Substitutions in a nanobody designed against a Streptomyces CinA domain

The target is a CinA C-terminal domain-containing protein from Streptomyces, possibly just one domain of it: MTDDHAAWGGLEEYADVFLQPALRAVQDLCERRGGKLESLTCDAVPGATGDVVVAATAVVLFRGRRCVFRRGIWPPSHPAATRAAIFASVLEERLLTQVHLLLGDDTSPVAL

The starting binder is a nanobody (VHH): EVQLVESGGGLVQAGGSLRLSCVASGITIGNHTMAWYRQPPGNERDWVATILRSGDFDADSVKGRFTVSRDNAKNTLYLQMNSLEPEDTATYYCWDYQYEIWGQGTLVTVSS

A model of the two together, with the target as the first chain:
């Protein structure tokens, strides 16, 4: 018996359960840090070993730049709400780091 | 040159305690979102616990028995494991969500 529908159904259900808490967490992050969430989506993509991976992609306008943040959320290694909190936390870290580097606080000698 | 190196694994009796360390080099882990995972012999790598900027989560299978923490002065992530059970036998890995890197792992064996 093939389990193609069961596997896809589990993936769709997990992504749906992930999106609501992720949306809340990322919107809260944007309110706290002065950003605007343009989109938050989940898509199935091929993984490094050829398996199916679902990635969540957030597009955030932050300090005049469009920031795209993408992370795998499938196969499920965490409850969906936990994964959503992790996703938002890592996004916040990336936004703060990128803003710092992009606004010229970087003292690296590689700057043009 | 960025590395995570786990240590502190060993042989312990059921009911015992153990503290694992994950020392980071080439980066400052600061407030990074980080996690511990474990891989039981012959099985997939399973999530154990995650530490965020402002909180932490643990898996149901270890609920209340394990505590994740960090010491920024030592650039080290810790996993305190109490009330160990034979089912906790695994290789334990740390993970940095920001850099998407694994450590090499440290083996924990819990004897009955």
């Amino acid at each position: 018996m093939t389990d193609d529908h069961a596997a896809w159904g589990g993936l769709e259900e997990y992504a749906d359960v992930f999106l609501q808490p992720a949306l809340r967490a990322v919107q809260d992050l944007c309110e706290r840090r002065g950003g605007k969430l343009e989109s938050l989506t989940c898509d199935a993509v091929p993984g490094a070993t050829g398996d199916v991976v679902v990635a969540a992609t957030a597009v955030v306008l932050f300090r005049g730049r469009r920031c795209v943040f993408r992370r795998g959320i499938w196969p499920p290694s965490h409850p969906a709400a936990t994964r959503a909190a992790i996703f938002a936390s890592v996004l916040e870290e990336r936004l703060l780091t990128q803003v710092h580097l992009l606004l010229g606080d970087d003292t690296s000698p590689v700057a043009l | 040159e960025v590395q995570l190196v786990e240590s502190g694994g060993g042989l312990v009796q059921a009911g015992g305690s153990l503290r694992l360390s994950c020392v980071a080099s080439g980066i400052t882990i600061g407030n990074h979102t980080m996690a511990w995972y474990r891989q039981p012999p012959g099985n997939e790598r399973d999530w154990v616990a995650t530490i965020l900027r402002s909180g932490d989560f643990d898996a149901d299978s270890v609920k209340g028995r394990f505590t994740v923490s960090r010491d920024n002065a030592k650039n080290t992530l810790y996993l305190q494991m109490n009330s160990l059970e034979p089912e906790d036998t695994a290789t334990y890995y740390c993970w940095d969500y920001q850099y998407e890197i694994w450590g090499q792992g440290t083996l924990v064996t819990v004897s009955s």

The site centers on a helical stretch of the target, where nonpolar Ala85, Ile86 and Val90 lie among polar Thr82 and Ser89 and charged Glu92, Glu93 and Arg94. Around it are Arg71 on a strand, His78 and Pro79 in a loop, and helical Arg32 and Arg33. Both chains are numbered sequentially, with no antibody numbering scheme.

All structures and binding outcomes here are computed predictions, not measurements. Each design is compared with the parent sequence, the best so far, which is replaced only when a design ranks better. Substitutions are always in the nanobody.

1. What does p.Gly30Ser do in CDR1? The design ranks about the same, and the parent sequence stays. Neither glycine nor serine makes a lasting contact with the target here, so the added hydroxyl appears to have little to offer the interface.

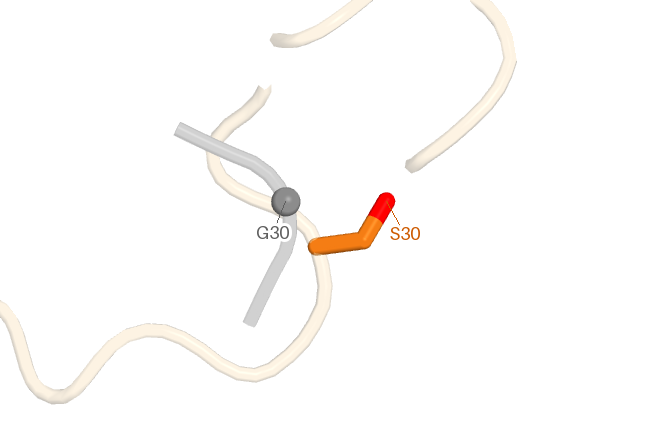
The p.Gly30Ser site has no target residue near enough to draw; close-ups show old side chains in gray, new ones in orange and target residues in blue. Throughout, dashed lines are the polar contacts of just the one model drawn; the description keeps to bonds found in a majority of the models.

2. How do p.Thr50Ser in CDR2 and p.Tyr97Met in CDR3 fare together? The pair ranks far worse, with no reliable binding arrangement predicted. In the parent sequence, both positions rest against the target's Ile86, and Tyr97 also meets Val90 and hydrogen-bonds to His78. Removing a methyl group and an aromatic ring may leave this patch poorly covered, but this design cannot separate the two effects.

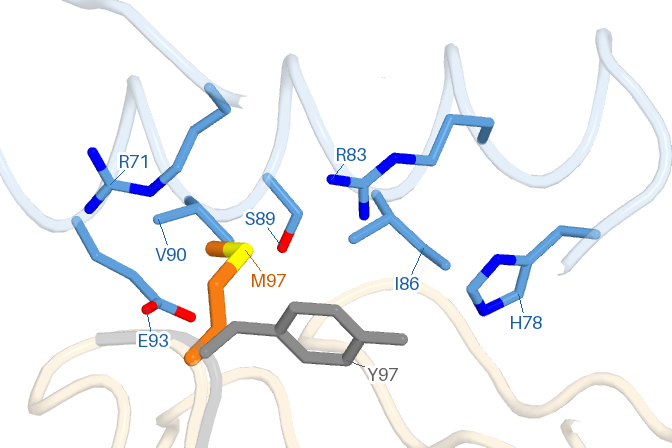
The p.Tyr97Met substitution, overlaid on the earlier pose, with target Arg71, His78, Arg83, Ile86, Ser89, Val90 and Glu93.

3. What happens with p.Tyr97Ser alone? It ranks far worse, and the nanobody cannot be placed with confidence. Serine keeps a hydroxyl but lacks the ring that covers the target's Ile86 and Val90. It is probably also too short to reach His78 as tyrosine does.

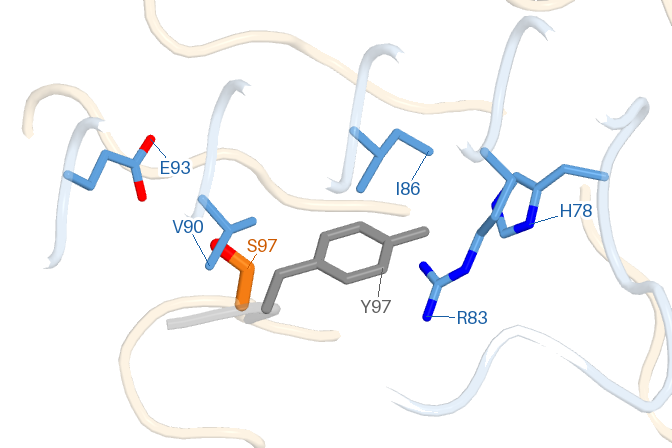
The p.Tyr97Ser substitution, overlaid on the earlier pose, with target His78, Arg83, Ile86, Val90 and Glu93.

4. Where does p.Met34Leu in CDR1 leave the design? It ranks better and becomes the parent sequence. Neither residue keeps a contact with the target, although the nanobody's Gln98 gains a hydrogen bond to the target's Thr97. Position 34 usually points into the nanobody core, so leucine may subtly adjust the loops, but its own contacts do not explain the gain.

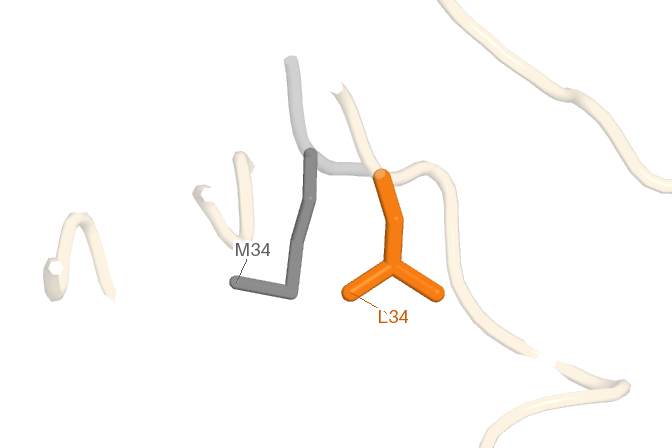
The p.Met34Leu site, with no target residue close enough to show.

5. What comes of p.His32Lys, also in CDR1? This design ranks better and is carried forward. Histidine only grazes the target's Glu93, whereas lysine lies along it and forms a salt bridge. A long, positively charged side chain seems well matched to that carboxylate. Elsewhere, the nanobody's Thr33 loses a hydrogen bond to Glu93, and its Gln98 gains a backbone hydrogen bond with the target's Arg71.

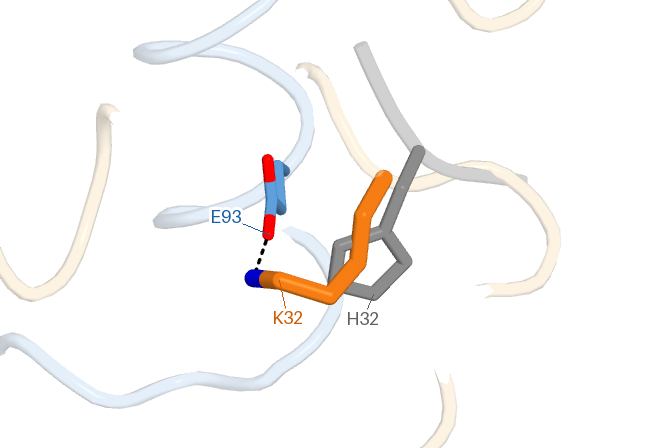
The p.His32Lys substitution beside target Glu93.

6. How does CDR3 respond to p.Tyr97Ala? The design ranks far worse and has no dependable pose. In the current parent sequence, Tyr97 sits against the target's Ile86 and Val90 and makes a backbone hydrogen bond with Arg71. Alanine's lone methyl group would leave most of the ring's space empty.

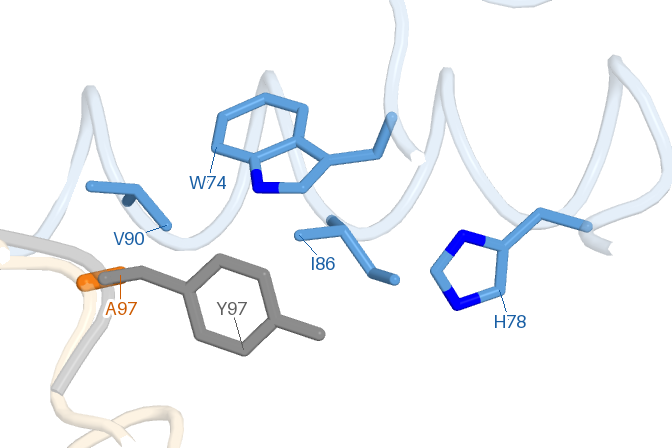
The p.Tyr97Ala substitution, overlaid on the earlier pose, with target Trp74, His78, Ile86 and Val90.

7. What is the effect of p.Tyr97Leu? It ranks far worse, leaving the predicted complex uncertain. Leucine is hydrophobic and might seem a natural partner for the target's Ile86 and Val90. It is shorter than tyrosine and branched, however, which suggests that shape and reach matter here as well as nonpolar character.

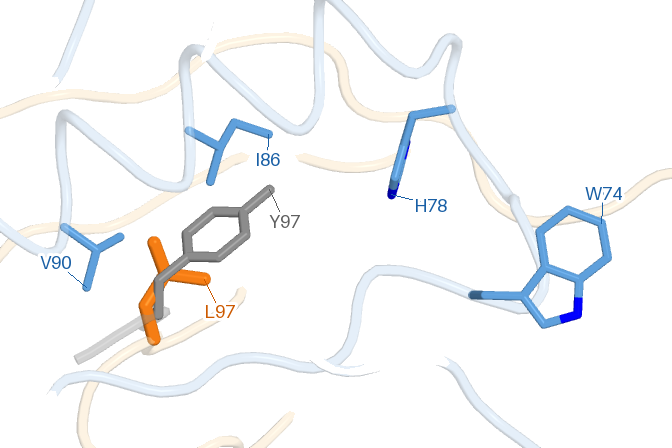
The p.Tyr97Leu substitution near target Trp74, His78, Ile86 and Val90.

8. How does p.Tyr97Phe compare with the parent sequence? It ranks worse and is set aside, though a pose is retained. Phenylalanine still covers the target's Ile86 and Val90 and also touches His78, but the backbone hydrogen bond with Arg71 disappears. New contacts from the nanobody's Thr33 and Arg53 to the target's Ser89, and from Arg53 to Glu92, do not make up the difference. The ring seems to do much of the work, with tyrosine's hydroxyl perhaps helping to seat it.

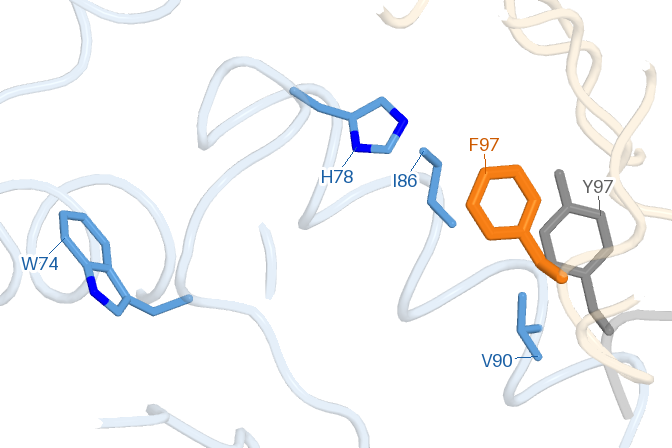
The p.Tyr97Phe substitution near target Trp74, His78, Ile86 and Val90.

9. What follows from p.Tyr97Lys? The design ranks far worse, and no convincing complex emerges. Lysine has length but no flat face. It would also bring a charge to the target's nonpolar Ile86 and Val90, where shedding the surrounding water is likely to be costly.

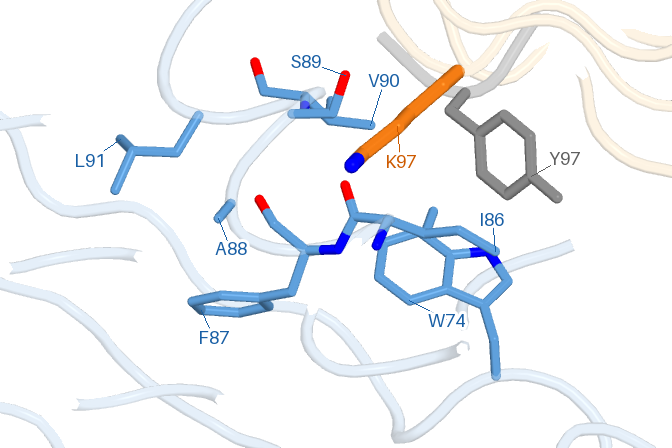
The p.Tyr97Lys substitution, overlaid on the earlier pose, with target Trp74, Ile86, Phe87, Ala88, Ser89, Val90 and Leu91.

10. What do p.Trp95Gly and p.Gln98Ile do jointly in CDR3? Together they rank far worse, with the binding mode unresolved. In the parent sequence, Gln98 touches the target's Glu93 and Val99, hydrogen-bonds to Thr97 and has a backbone hydrogen bond with Arg71. Trp95 has no lasting target contact but may support the loop. Glycine could remove that support, or isoleucine could fit poorly, and neither can be singled out.

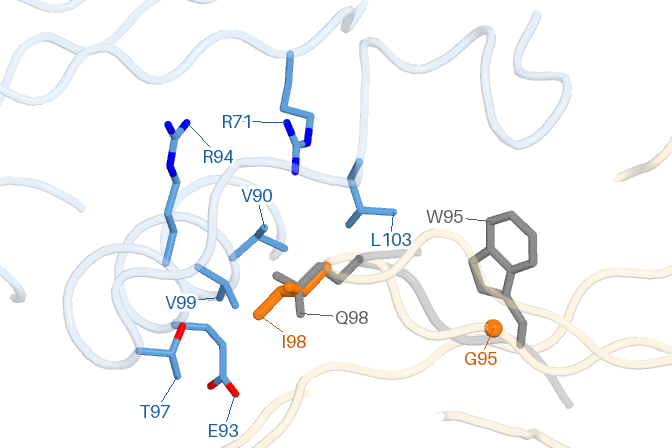
The p.Gln98Ile and p.Trp95Gly substitutions, with target Arg71, Val90, Glu93, Arg94, Thr97, Val99 and Leu103.

11. Where does p.Tyr97Asp rank? It ranks far worse, and the prediction settles on no trustworthy pose. Aspartate replaces the ring lying over the target's Ile86 and Val90 with a short, negatively charged group. Since lysine also fares poorly, neither charge appears to suit this patch.

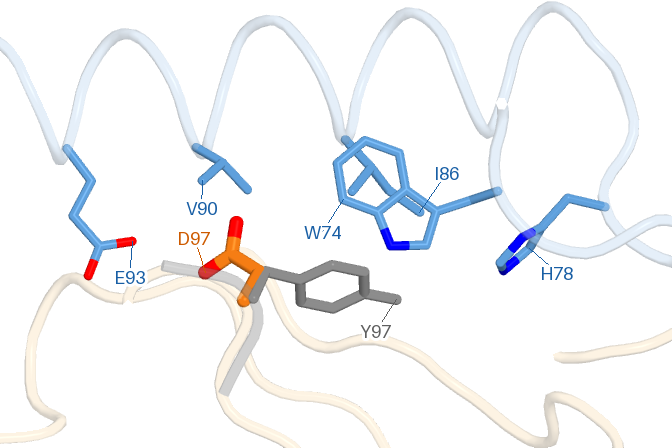
The p.Tyr97Asp substitution, overlaid on the earlier pose, with target Trp74, His78, Ile86, Val90 and Glu93.

12. What does p.Gln98Arg bring to CDR3? The result ranks far worse, without a credible placement on the target. Glutamine fits among the target's Glu93, Thr97 and Val99. Arginine could in principle pair with Glu93, but it is bulkier and would add positive charge near the target's Arg71 and Arg94. Crowding or repulsion is a plausible cause.

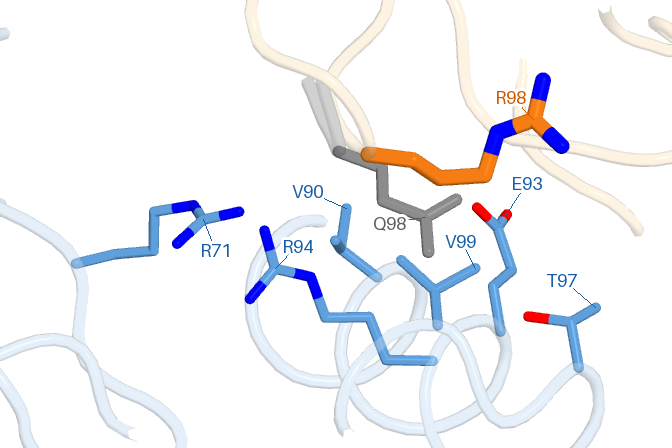
The p.Gln98Arg substitution among target Arg71, Val90, Glu93, Arg94, Thr97 and Val99.

13. How does p.Tyr97Met perform on its own? It ranks far worse, and its position on the target is uncertain. A flexible thioether apparently cannot cover the target's Ile86 and Val90 as a rigid ring does. This substitution may therefore suffice to explain design 2, although the parent sequence differs and p.Thr50Ser remains untested alone.

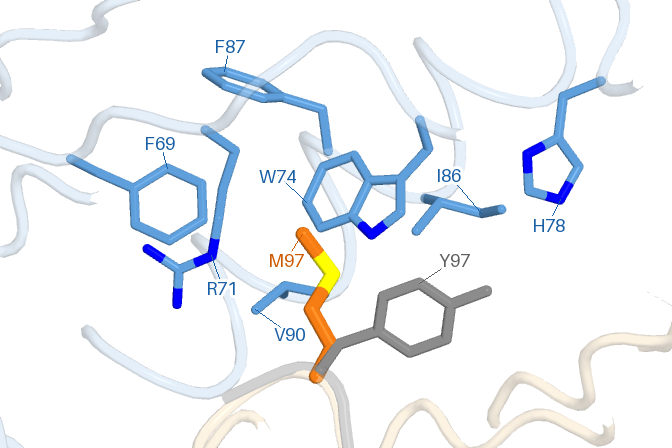
The p.Tyr97Met substitution, overlaid on the earlier pose, with target Phe69, Arg71, Trp74, His78, Ile86, Phe87 and Val90.

14. What happens when p.Glu100Lys reverses a charge in CDR3? The design ranks far worse. Glutamate forms a salt bridge with the target's Arg71 and a hydrogen bond to Ser108. Lysine finds a salt bridge with the target's Asp106 instead, but puts positive charge beside Arg71. Contacts shift elsewhere too, with the nanobody's Phe57 leaving the target's Thr82 and Ala85 and its Lys32 no longer lying against Glu93. Pairing with Arg71 seems to matter more than simply having a salt bridge.

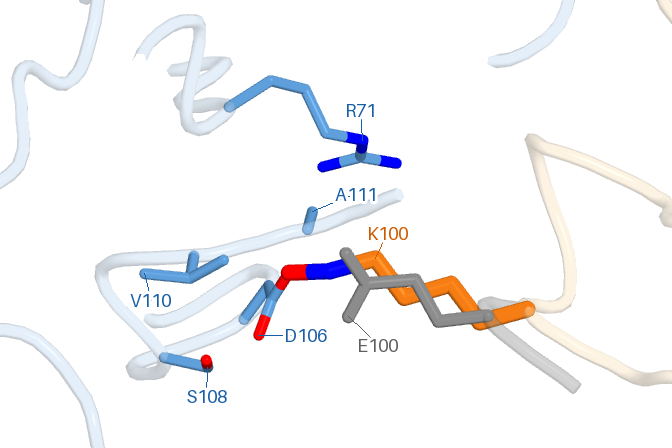
The p.Glu100Lys substitution with target Arg71, Asp106, Ser108, Val110 and Ala111.

15. How does p.Thr33Pro in CDR1 turn out? It ranks worse, so the parent sequence is unchanged. Threonine hydrogen-bonds to the target's Ser89, touches Val90 and makes a backbone hydrogen bond with Glu93. Proline touches the same residues, but it has neither a hydroxyl nor a backbone NH, and the hydrogen bonds vanish. That probably contributes to the decline, as may the lost backbone bond between the nanobody's Tyr97 and the target's Arg71.

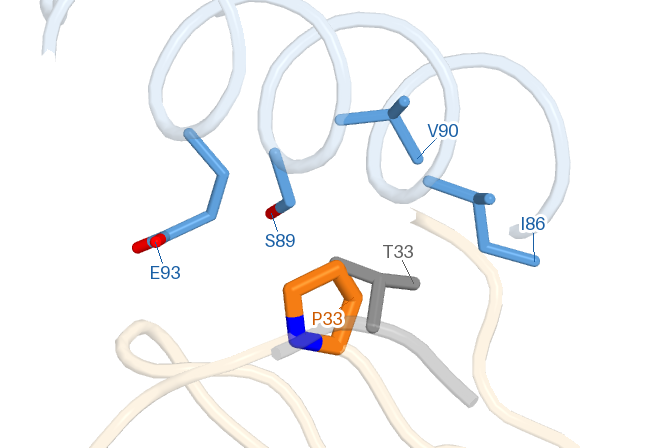
The p.Thr33Pro substitution beside target Ile86, Ser89, Val90 and Glu93.

16. What is the outcome of p.Gln98Leu in CDR3? The design ranks better and takes over as the parent sequence. Leucine gives up glutamine's hydrogen bond to the target's Thr97 and its contact with Val99. It keeps the backbone bond with Arg71 and nestles against Val90, Glu93 and Arg94. The nonpolar stems of those charged residues, together with Val90, plausibly suit a medium-sized hydrophobic group. The similar isoleucine in design 10 came with p.Trp95Gly, so it offers no clean comparison.

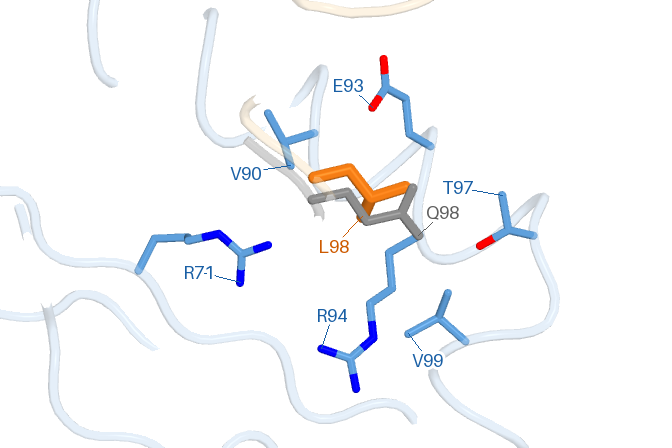
The p.Gln98Leu substitution among target Arg71, Val90, Glu93, Arg94, Thr97 and Val99.

17. What does p.Lys32Pro do to CDR1? This design ranks worse and is dropped. Lysine's salt bridge with the target's Glu93 is gone, and proline makes no lasting contact in its place. The neighboring Thr33 also loses its hydrogen bonds to the target's Ser89 and Glu93, suggesting that proline alters the loop as well as removing a charge. A new hydrogen bond from the nanobody's Tyr37 to the target's His78 does not compensate.

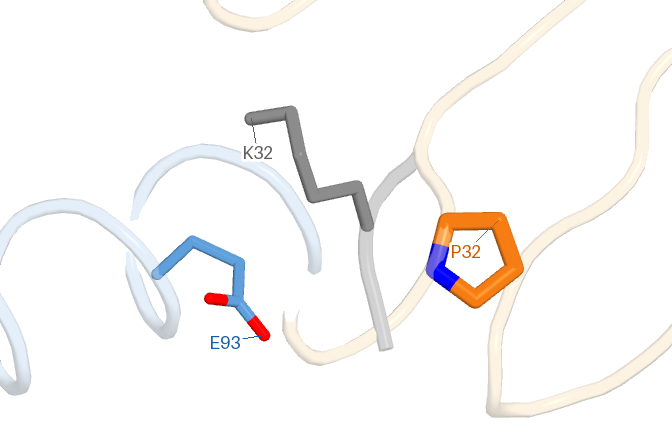
The p.Lys32Pro substitution near target Glu93.

18. How do p.Gly30Glu in CDR1 and p.Ser54Arg in CDR2 fare in combination? The pair ranks better, and both are kept. Position 30 has no lasting target contact before or after. Ser54 has none either, but Arg54 forms a salt bridge with the target's Glu92, despite approaching its like-charged Arg32 and Arg33. The nanobody's Leu52 trades the target's Ile86 for Ser89, and its Trp47 loses a hydrogen bond to His78. The salt bridge is a plausible contributor, but neither substitution is tested alone.

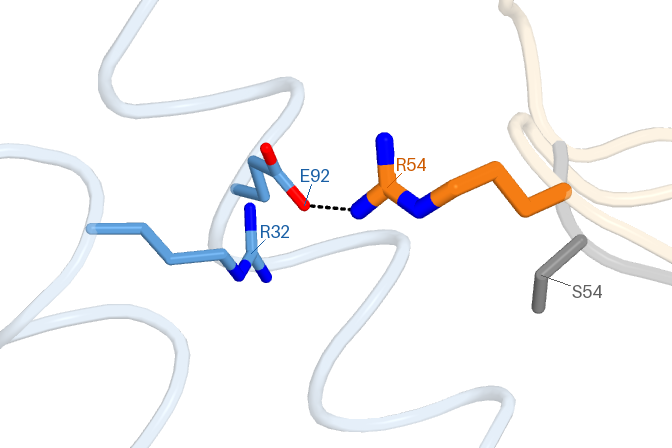
The p.Ser54Arg substitution with target Arg32 and Glu92.

The best design overall carries p.Gly30Glu, p.His32Lys, p.Met34Leu, p.Ser54Arg and p.Gln98Leu. It ranks far better than the starting nanobody, and its interface is predicted with confidence.

Its sequence is: EVQLVESGGGLVQAGGSLRLSCVASGITIENKTLAWYRQPPGNERDWVATILRRGDFDADSVKGRFTVSRDNAKNTLYLQMNSLEPEDTATYYCWDYLYEIWGQGTLVTVSS

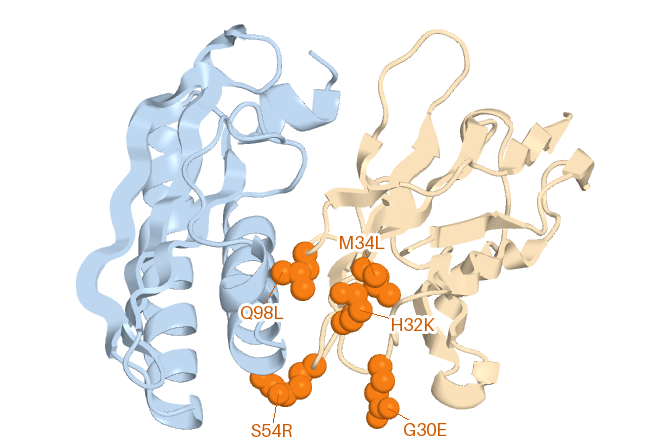
The whole final complex, with the target in pale blue, the nanobody in pale orange and side chains that differ from the start as orange spheres.

For this target, the predictions favor an aromatic ring over its Ile86 and Val90, supplied best by the nanobody's Tyr97. Phenylalanine there costs something, and every nonaromatic replacement tried costs far more. Next door, they favor leucine at nanobody position 98, against the target's Val90, Glu93 and Arg94.

Around this center, the predictions favor matched polar partners: the nanobody's Lys32 for the target's Glu93, Thr33 for Ser89 and Glu93, and Glu100 for Arg71. In the best design, the nanobody's Arg53 and Arg54 also pair with the target's Glu92, while Trp47, Thr50, Leu52 and Phe57 cover the surface from His78 to Ser89, though none of these is tested individually. Leu34 is favored for reasons that appear indirect.

The changes to avoid, by these predictions, are losing the ring at nanobody position 97, placing positive charge at 98 or 100 near the target's Arg71, and putting proline at 32 or 33.